User: The target is a BON domain-containing protein from a Planctomycetaceae bacterium.

Target sequence: MDAPQILTPQAPAPQILTEAVMLAARQDDAEQLQRKISNQTSGRIRDLRVEKIDEYLVISGRTSTYYVKQLASQIAMEELTNCELQNTIEVM

Starting minibinder: SRRVILDILIPKSEDAEALAKSVAASVKAILEAKGFKVEIEHVGPDEDDPNAIQAKLSVEAEEKDLAFLRKLYLSVLEYLESQQ

Computed backbone of the complex, before any changes:
Amino acid sequence: MDAPQILTPQAPAPQILTEAVMLAARQDDAEQLQRKISNQTSGRIRDLRVEKIDEYLVISGRTSTYYVKQLASQIAMEELTNCELQNTIEVM
Amino acid sequence: SRRVILDILIPKSEDAEALAKSVAASVKAILEAKGFKVEIEHVGPDEDDPNAIQAKLSVEAEEKDLAFLRKLYLSVLEYLESQQ
């Protein structure tokens, strides 16, 4: 322990603000992907939601065909960065 | 090369397993004619969706072939939707 407290370059508030900005950016990315999936599936997924949770990108909703479910996965995979895809869309 | 999975889901019905087997065999034959190494990993009830029959194929492919495989995969899914 040779890092004296008086050499801390900034108060914790700037670091907390940076983390809040990064969290907001992650939520915005998921909302943009959600809109892209909705548009490219022609609104055929009811209750569509896209969430980034840790290292997972989780897609949920309901649709009538496996085609639309798997299309949603392909669209998400084109935008995937450092995330693992979990497609939980129900086909009913 | 890398291992690419083609995961094809069909709604359960009396004929779904036969359709899944036929589709898997056709896709395998088409890809093998183009020089890909293809294995049919599973044809039968889906592990995750109790209302689905799965045809799961694995394809050894290179980066340059991924766009073609994606297009083929989506075309197969679209065809199957038209049969419902």

All structures and binding effects discussed here are computed, and none is measured.

What happens if binder asparagine 51 goes to leucine, arginine 70 to glycine, glutamate 78 to tyrosine and glutamine 84 to serine?

Reply: This candidate is predicted to bind much worse than the starting design, our baseline, and has no reliable pose. Glycine cannot replace Arg70's side-chain hydrogen bond to target Gln74 and may loosen the binder's second helix. Glu78 also rests against target Tyr67, while the other two positions only graze the target.

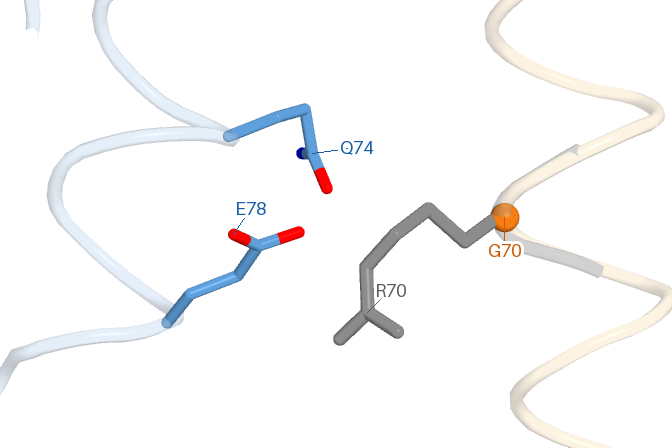
Arginine 70 to glycine near target Gln74 and Glu78, with the old side chain gray, the new one orange and target residues blue. Here and below, any dashes link polar atoms that lie close in one sampled model; the description keeps to bonds found in a majority of the models.

User: What about leucine 9 to valine, isoleucine 10 to valine and tyrosine 73 to histidine?

Reply: Predicted binding is far worse, with no dependable placement. In the baseline, Leu9 and, faintly, Ile10 touch target Tyr66 from the first strand, while helical Tyr73 hydrogen-bonds to target Gln70 and lies against Gln74. Each replacement is smaller and may fall short.

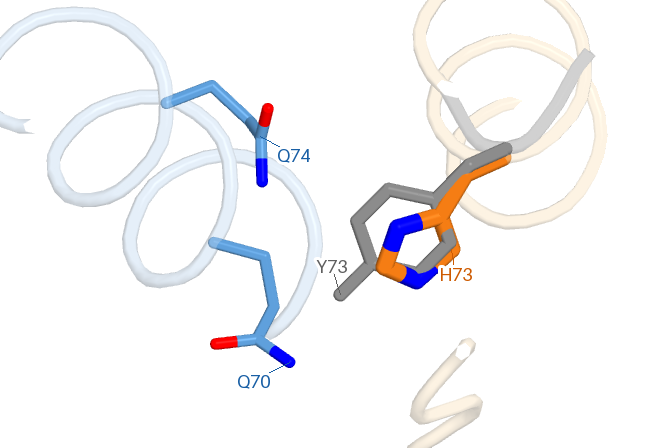
Tyrosine 73 to histidine, with target Gln70 and Gln74.

User: Proline 11 to lysine, leucine 77 to threonine and glutamate 81 to proline?

Reply: These are predicted to bind much worse, and the pose becomes uncertain. Pro11 normally meets target Tyr66, and Leu77 covers target Tyr67 and Gln70. Glu81 forms a salt bridge with target Arg44 and a hydrogen bond with Thr65; proline can supply neither and tends to break helices.

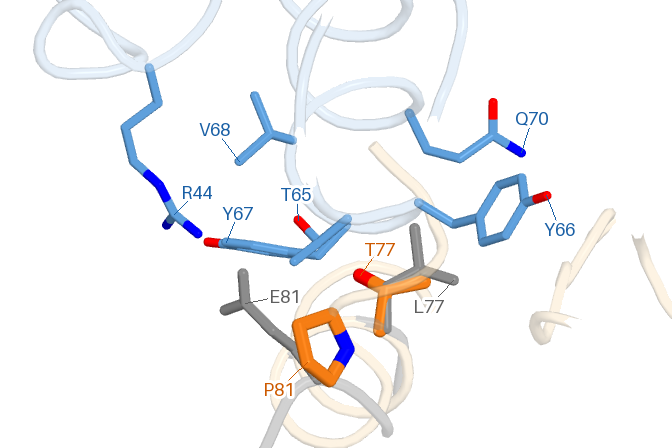
Glutamate 81 to proline and leucine 77 to threonine, with target Arg44, Thr65, Tyr67 and Gln70.

User: Proline 11 to phenylalanine, leucine 74 to aspartate, leucine 77 to tryptophan and glutamate 78 to arginine?

Reply: The prediction is much worse binding, without a trustworthy complex. Aspartate puts a charge where Leu74 meets target Leu71 and Gln74. The other replacements are bulkier and could crowd target Tyr66 and Tyr67.

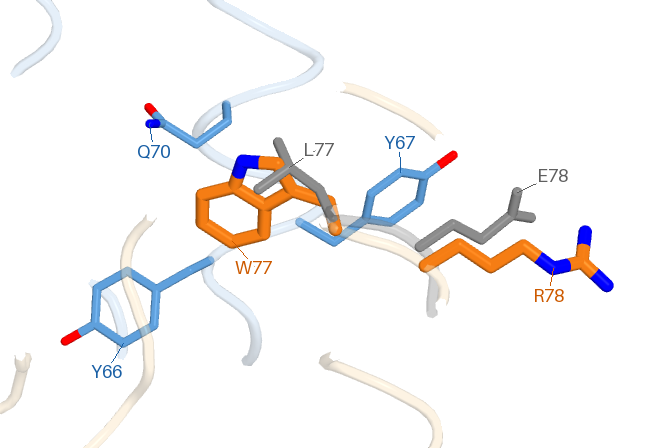
Leucine 77 to tryptophan and glutamate 78 to arginine, with target Tyr66, Tyr67 and Gln70.

User: Tyrosine 73 to glycine, leucine 74 to phenylalanine and glutamate 78 to aspartate?

Reply: This candidate is also predicted to bind far worse, with its position unresolved. Glycine removes the tyrosine that engages target Gln70 and Gln74. Phenylalanine may fit poorly against target Leu71, and aspartate has less reach toward target Tyr67.

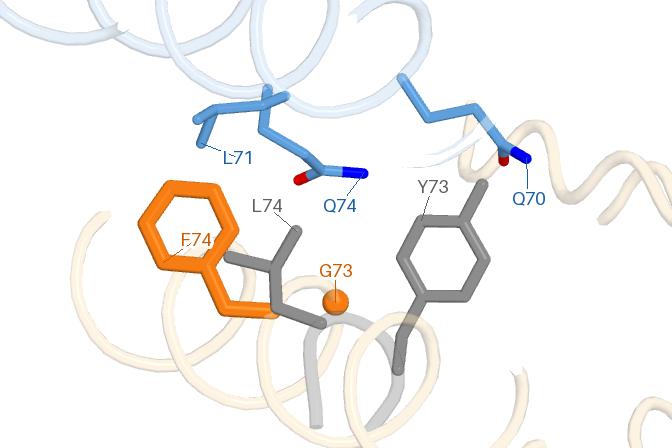
Leucine 74 to phenylalanine and tyrosine 73 to glycine, with target Gln70, Leu71 and Gln74.

User: Leucine 9 to valine, alanine 52 to asparagine, leucine 74 to lysine and glutamate 78 to aspartate?

Reply: Much worse binding is predicted, and no clear pose emerges. Leu9 and Ala52, on the binder's first and third strands, both touch target Tyr66, so a shorter side chain and a polar one could disturb the ring's nonpolar surroundings. Lysine also brings charge toward target Leu71.

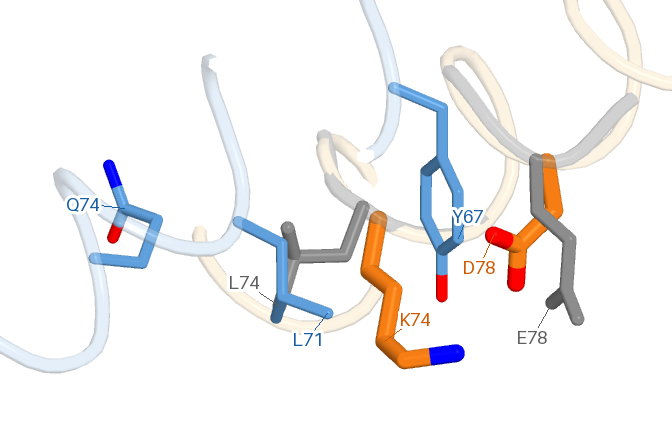
Leucine 74 to lysine and glutamate 78 to aspartate, with target Tyr67, Leu71 and Gln74.

User: Glutamate 47 to lysine, leucine 66 to lysine and arginine 70 to serine?

Reply: This candidate is predicted to bind much better and becomes the baseline. On the second helix, Lys66 hydrogen-bonds to the backbone of target Leu80, where leucine had no stable contact. Arg70 bonded only to target Gln74, whereas Ser70 bonds to that residue's side chain and backbone and to Glu78, and nestles against Met77. Loop position 47 has no lasting contact before or after.

The binder also shifts: Leu9 gains target Lys69, and Tyr73 gains target Ser73 and Met77. Asp7 and Tyr73 lose their hydrogen bonds to target Gln70, and Leu74 leaves target Leu71. A short polar serine plausibly lets the helices approach while lysine reaches a backbone carbonyl, but neither mutation is tested alone.

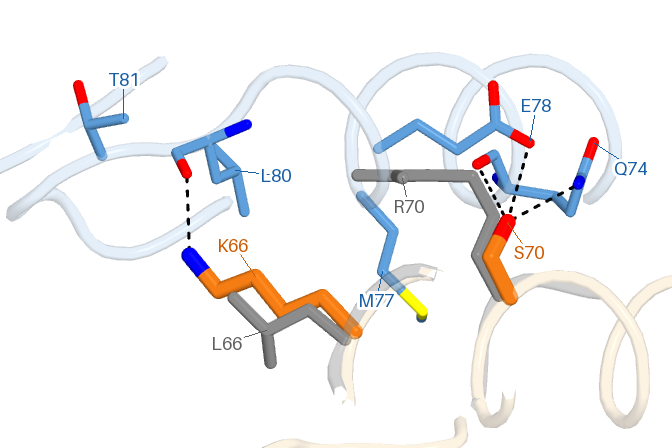
Arginine 70 to serine and leucine 66 to lysine, with target Gln74, Met77, Glu78 and Leu80.

User: Arginine 2 to methionine, isoleucine 10 to methionine and histidine 42 to asparagine?

Reply: Against the new baseline, these are predicted to bind far worse. Position 2 loses its light touch on target Asn82 and Cys83, Met10 grazes target Tyr66, and position 42, on the second strand, makes no stable contact either way. Elsewhere, Leu9 leaves target Gln70, and Ser70 loses its backbone-involving bonds with target Gln74, so the effect may be indirect.

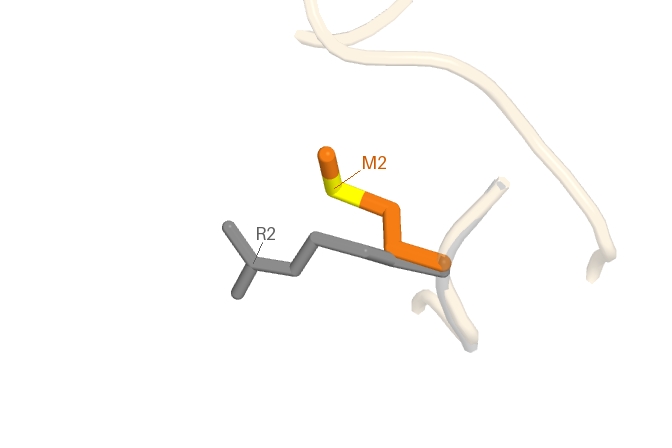
Arginine 2 to methionine, with no target residue near enough to draw.

User: Arginine 2 to methionine and isoleucine 10 to methionine again, now with glutamate 78 to isoleucine?

Reply: Predicted binding is essentially unchanged, so the baseline stays. The methionines behave as before, and Ile78 only brushes target Tyr67, as Glu78 does in this pose. The previous drop may therefore come from Asn42, unless Ile78 offsets a cost of the methionines.

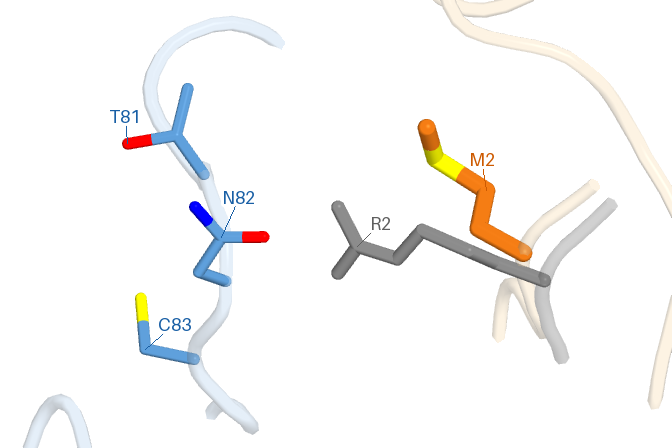
Arginine 2 to methionine, with target Thr81, Asn82 and Cys83.

User: Leucine 9 to tryptophan, proline 11 to phenylalanine, alanine 52 to isoleucine and leucine 69 to valine?

Reply: The candidate is predicted to bind much worse and cannot be placed reliably. Leu9 fits among target Tyr66, Lys69 and Gln70, and Pro11 and Ala52 also meet Tyr66. Enlarging all three probably overfills that space. Leu69 only skims target Met77.

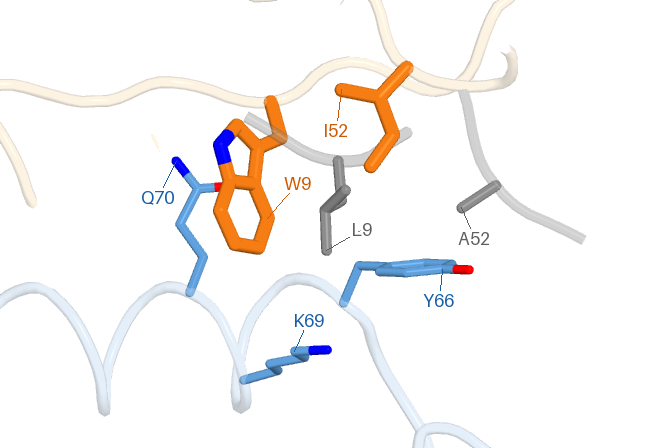
Leucine 9 to tryptophan and alanine 52 to isoleucine, with target Tyr66, Lys69 and Gln70.

User: Leucine 9 to arginine, aspartate 49 to histidine and tyrosine 73 to isoleucine?

Reply: Far worse binding is expected, with no settled pose. Arginine brings positive charge near target Lys69, and histidine may not preserve loop residue Asp49's hydrogen bond to target Tyr66. Isoleucine lacks the broad ring that Tyr73 lays across target Ser73, Gln74 and Met77.

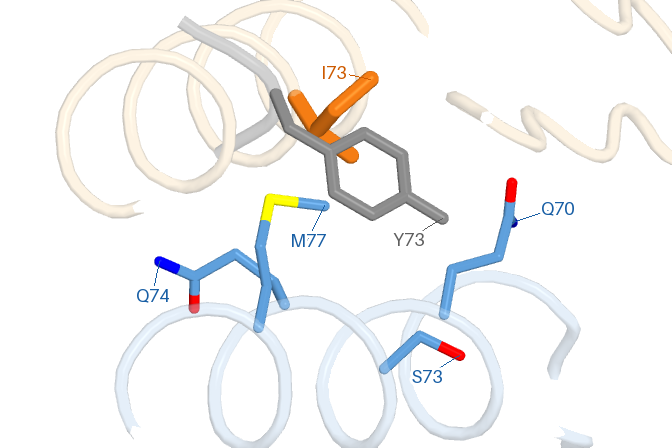
Tyrosine 73 to isoleucine, with target Ser73, Gln74 and Met77.

User: Arginine 2 to leucine, leucine 9 to methionine and serine 70 back to arginine?

Reply: This set is predicted to bind much worse, leaving the pose in doubt. Arginine probably cannot fit where Ser70 sits against target Gln74, Met77 and Glu78. That supports a role for serine, though Leu9's contact with target Tyr66 and Arg2's with target Asn82 are also at stake.

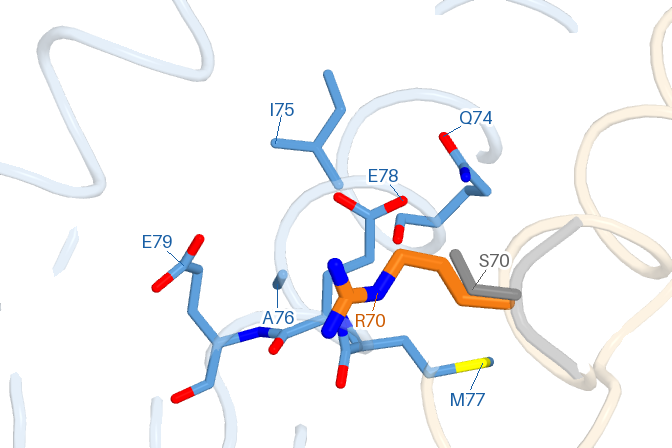
Serine 70 to arginine, with target Gln74, Met77 and Glu78.

User: Isoleucine 10 to methionine, lysine 71 to serine, glutamate 78 to isoleucine and leucine 80 to valine?

Reply: The prediction is better binding, and all four carry into the baseline. Ile78 now rests fully against target Tyr67, a nonpolar side chain suiting an aromatic ring. Met10 grazes target Tyr66, and Asp7 regains its backbone hydrogen bond to target Gln70. Helix positions 71 and 80 make no lasting contact before or after. Met10 and Ile78 gave no gain earlier alongside Met2, so keeping Arg2 or indirect effects of Ser71 and Val80 may matter.

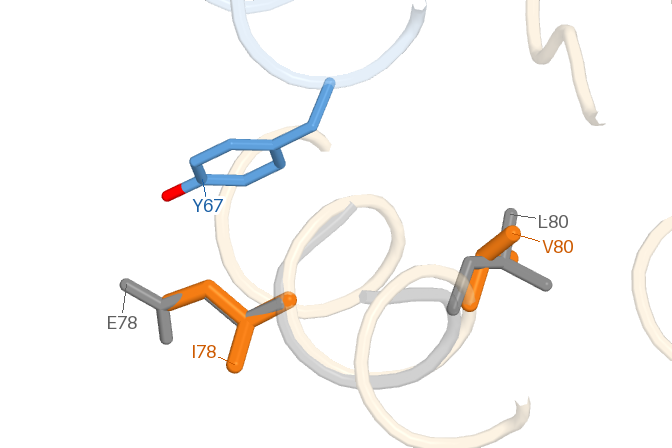
Glutamate 78 to isoleucine and leucine 80 to valine, with target Tyr67.

User: Leucine 6 to glutamate, isoleucine 8 to valine and glutamate 81 to leucine?

Reply: Binding is predicted to be much worse, with no credible pose. Leu6, on the first strand, lies against target Met77, a poor neighbor for a charged glutamate. Ile8's slight touch on target Gln70 and Glu81's contact with target Tyr67 could also suffer.

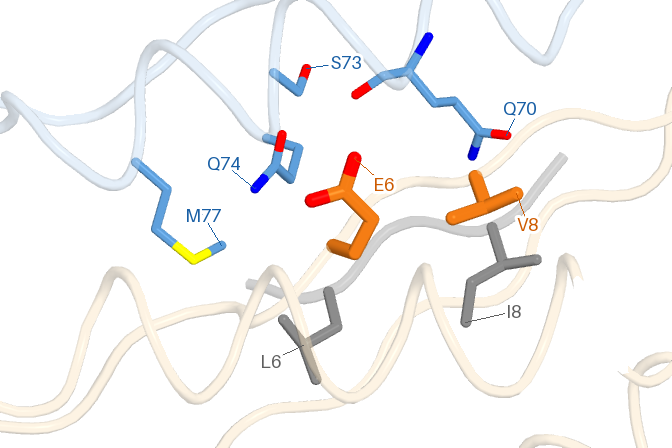
Leucine 6 to glutamate and isoleucine 8 to valine, with target Gln70 and Met77.

User: Leucine 9 to glutamine, proline 11 to lysine, leucine 69 to methionine and leucine 77 to phenylalanine?

Reply: This candidate is predicted to bind far worse. Gln9 and Lys11 still touch target Tyr66, Gln9 hydrogen-bonds to target Lys69 and Gln70, and Phe77 extends leucine's contacts to target Leu71 and Gln74. However, Val4 and Leu6 lose target Met77, which Met69 merely skims, and Asp7 loses its bond to target Gln70. The new contacts seem to come at the cost of the first strand's fit.

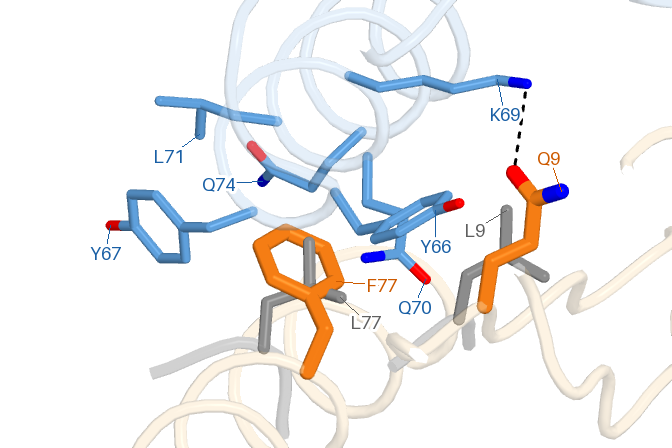
Leucine 77 to phenylalanine and leucine 9 to glutamine, with target Tyr66, Tyr67, Lys69, Gln70, Leu71 and Gln74.

User: Leucine 6 to lysine, isoleucine 8 to glutamine and leucine 69 to threonine?

Reply: These mutations give much worse predicted binding and an undetermined pose. All make nonpolar positions polar: Leu6 and, lightly, Leu69 touch target Met77, while Ile8 grazes target Gln70. With either charge at position 6 accompanying a drop, Met77 appears to prefer nonpolar cover, though the binder's fold could also be affected.

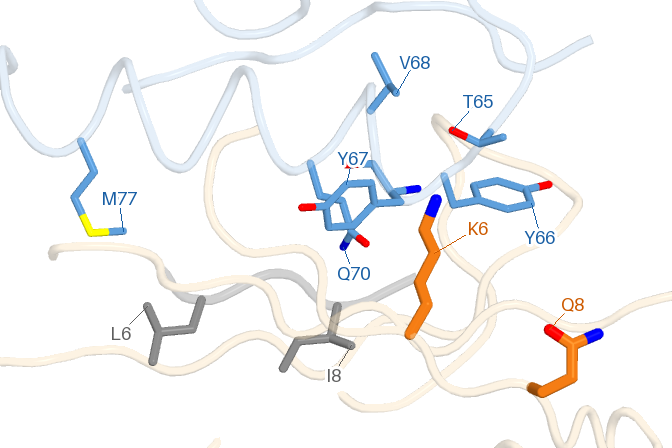
Leucine 6 to lysine and isoleucine 8 to glutamine, with target Gln70 and Met77.

User: Leucine 9 to valine, glutamate 63 to asparagine, serine 70 to asparagine and isoleucine 78 to glutamate?

Reply: The candidate is predicted to bind much worse, with no convincing pose. Asparagine may be too large for Ser70's place against target Gln74 and Glu78. Valine shortens the reach toward target Tyr66, and glutamate removes Ile78's nonpolar contact with target Tyr67. Glu63 only brushes target Leu80 and Thr81.

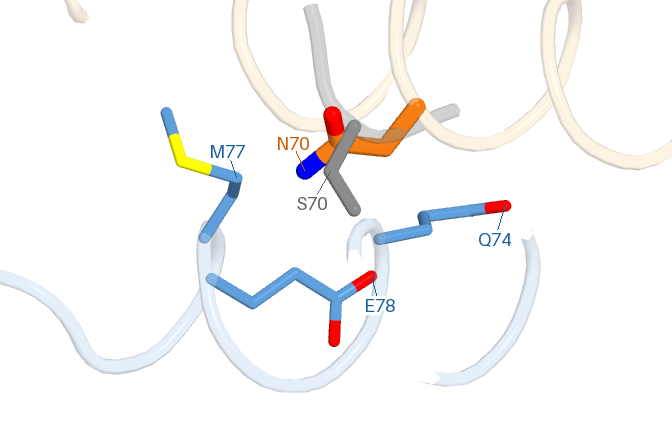
Serine 70 to asparagine, with target Gln74, Met77 and Glu78.

User: Which design is best overall, and what does this target want?

Reply: The best is the current baseline, with a confidently modelled interface and much better predicted binding than the start. It carries Met10, Lys47, Lys66, Ser70, Ser71, Ile78 and Val80.

Final sequence: SRRVILDILMPKSEDAEALAKSVAASVKAILEAKGFKVEIEHVGPDKDDPNAIQAKLSVEAEEKDKAFLSSLYLSVLIYVESQQ

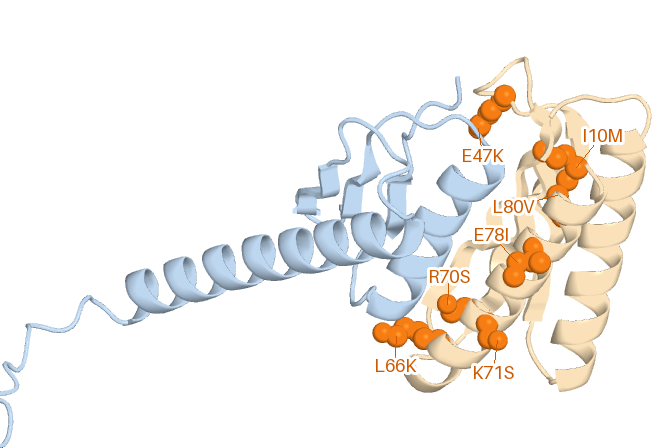
The final complex, with the target pale blue, the binder pale orange and side chains that differ from the start as orange spheres.

The predictions favor a close fit along the target's helical stretch from Tyr66 to Glu78. Target Tyr66 takes compact nonpolar neighbors, binder Leu9, Pro11 and Ala52, plus a hydrogen bond from Asp49. Target Tyr67 is covered by binder Leu77, Ile78 and Glu81, and target Met77 by the nonpolar Val4 and Leu6 and the ring of Tyr73. Binder Leu74 rests on target Gln74.

The favored polar anchors are a small hydroxyl at binder position 70 for target Gln74 and Glu78, a long donor at 66 for target Leu80's backbone, and binder Asp7's backbone for target Gln70.

The predictions disfavor charge at binder positions 6 and 74, extra bulk around target Tyr66, and replacing binder Leu9, Ser70 or Tyr73. Because mutations always come in groups, these single-position preferences remain inferences.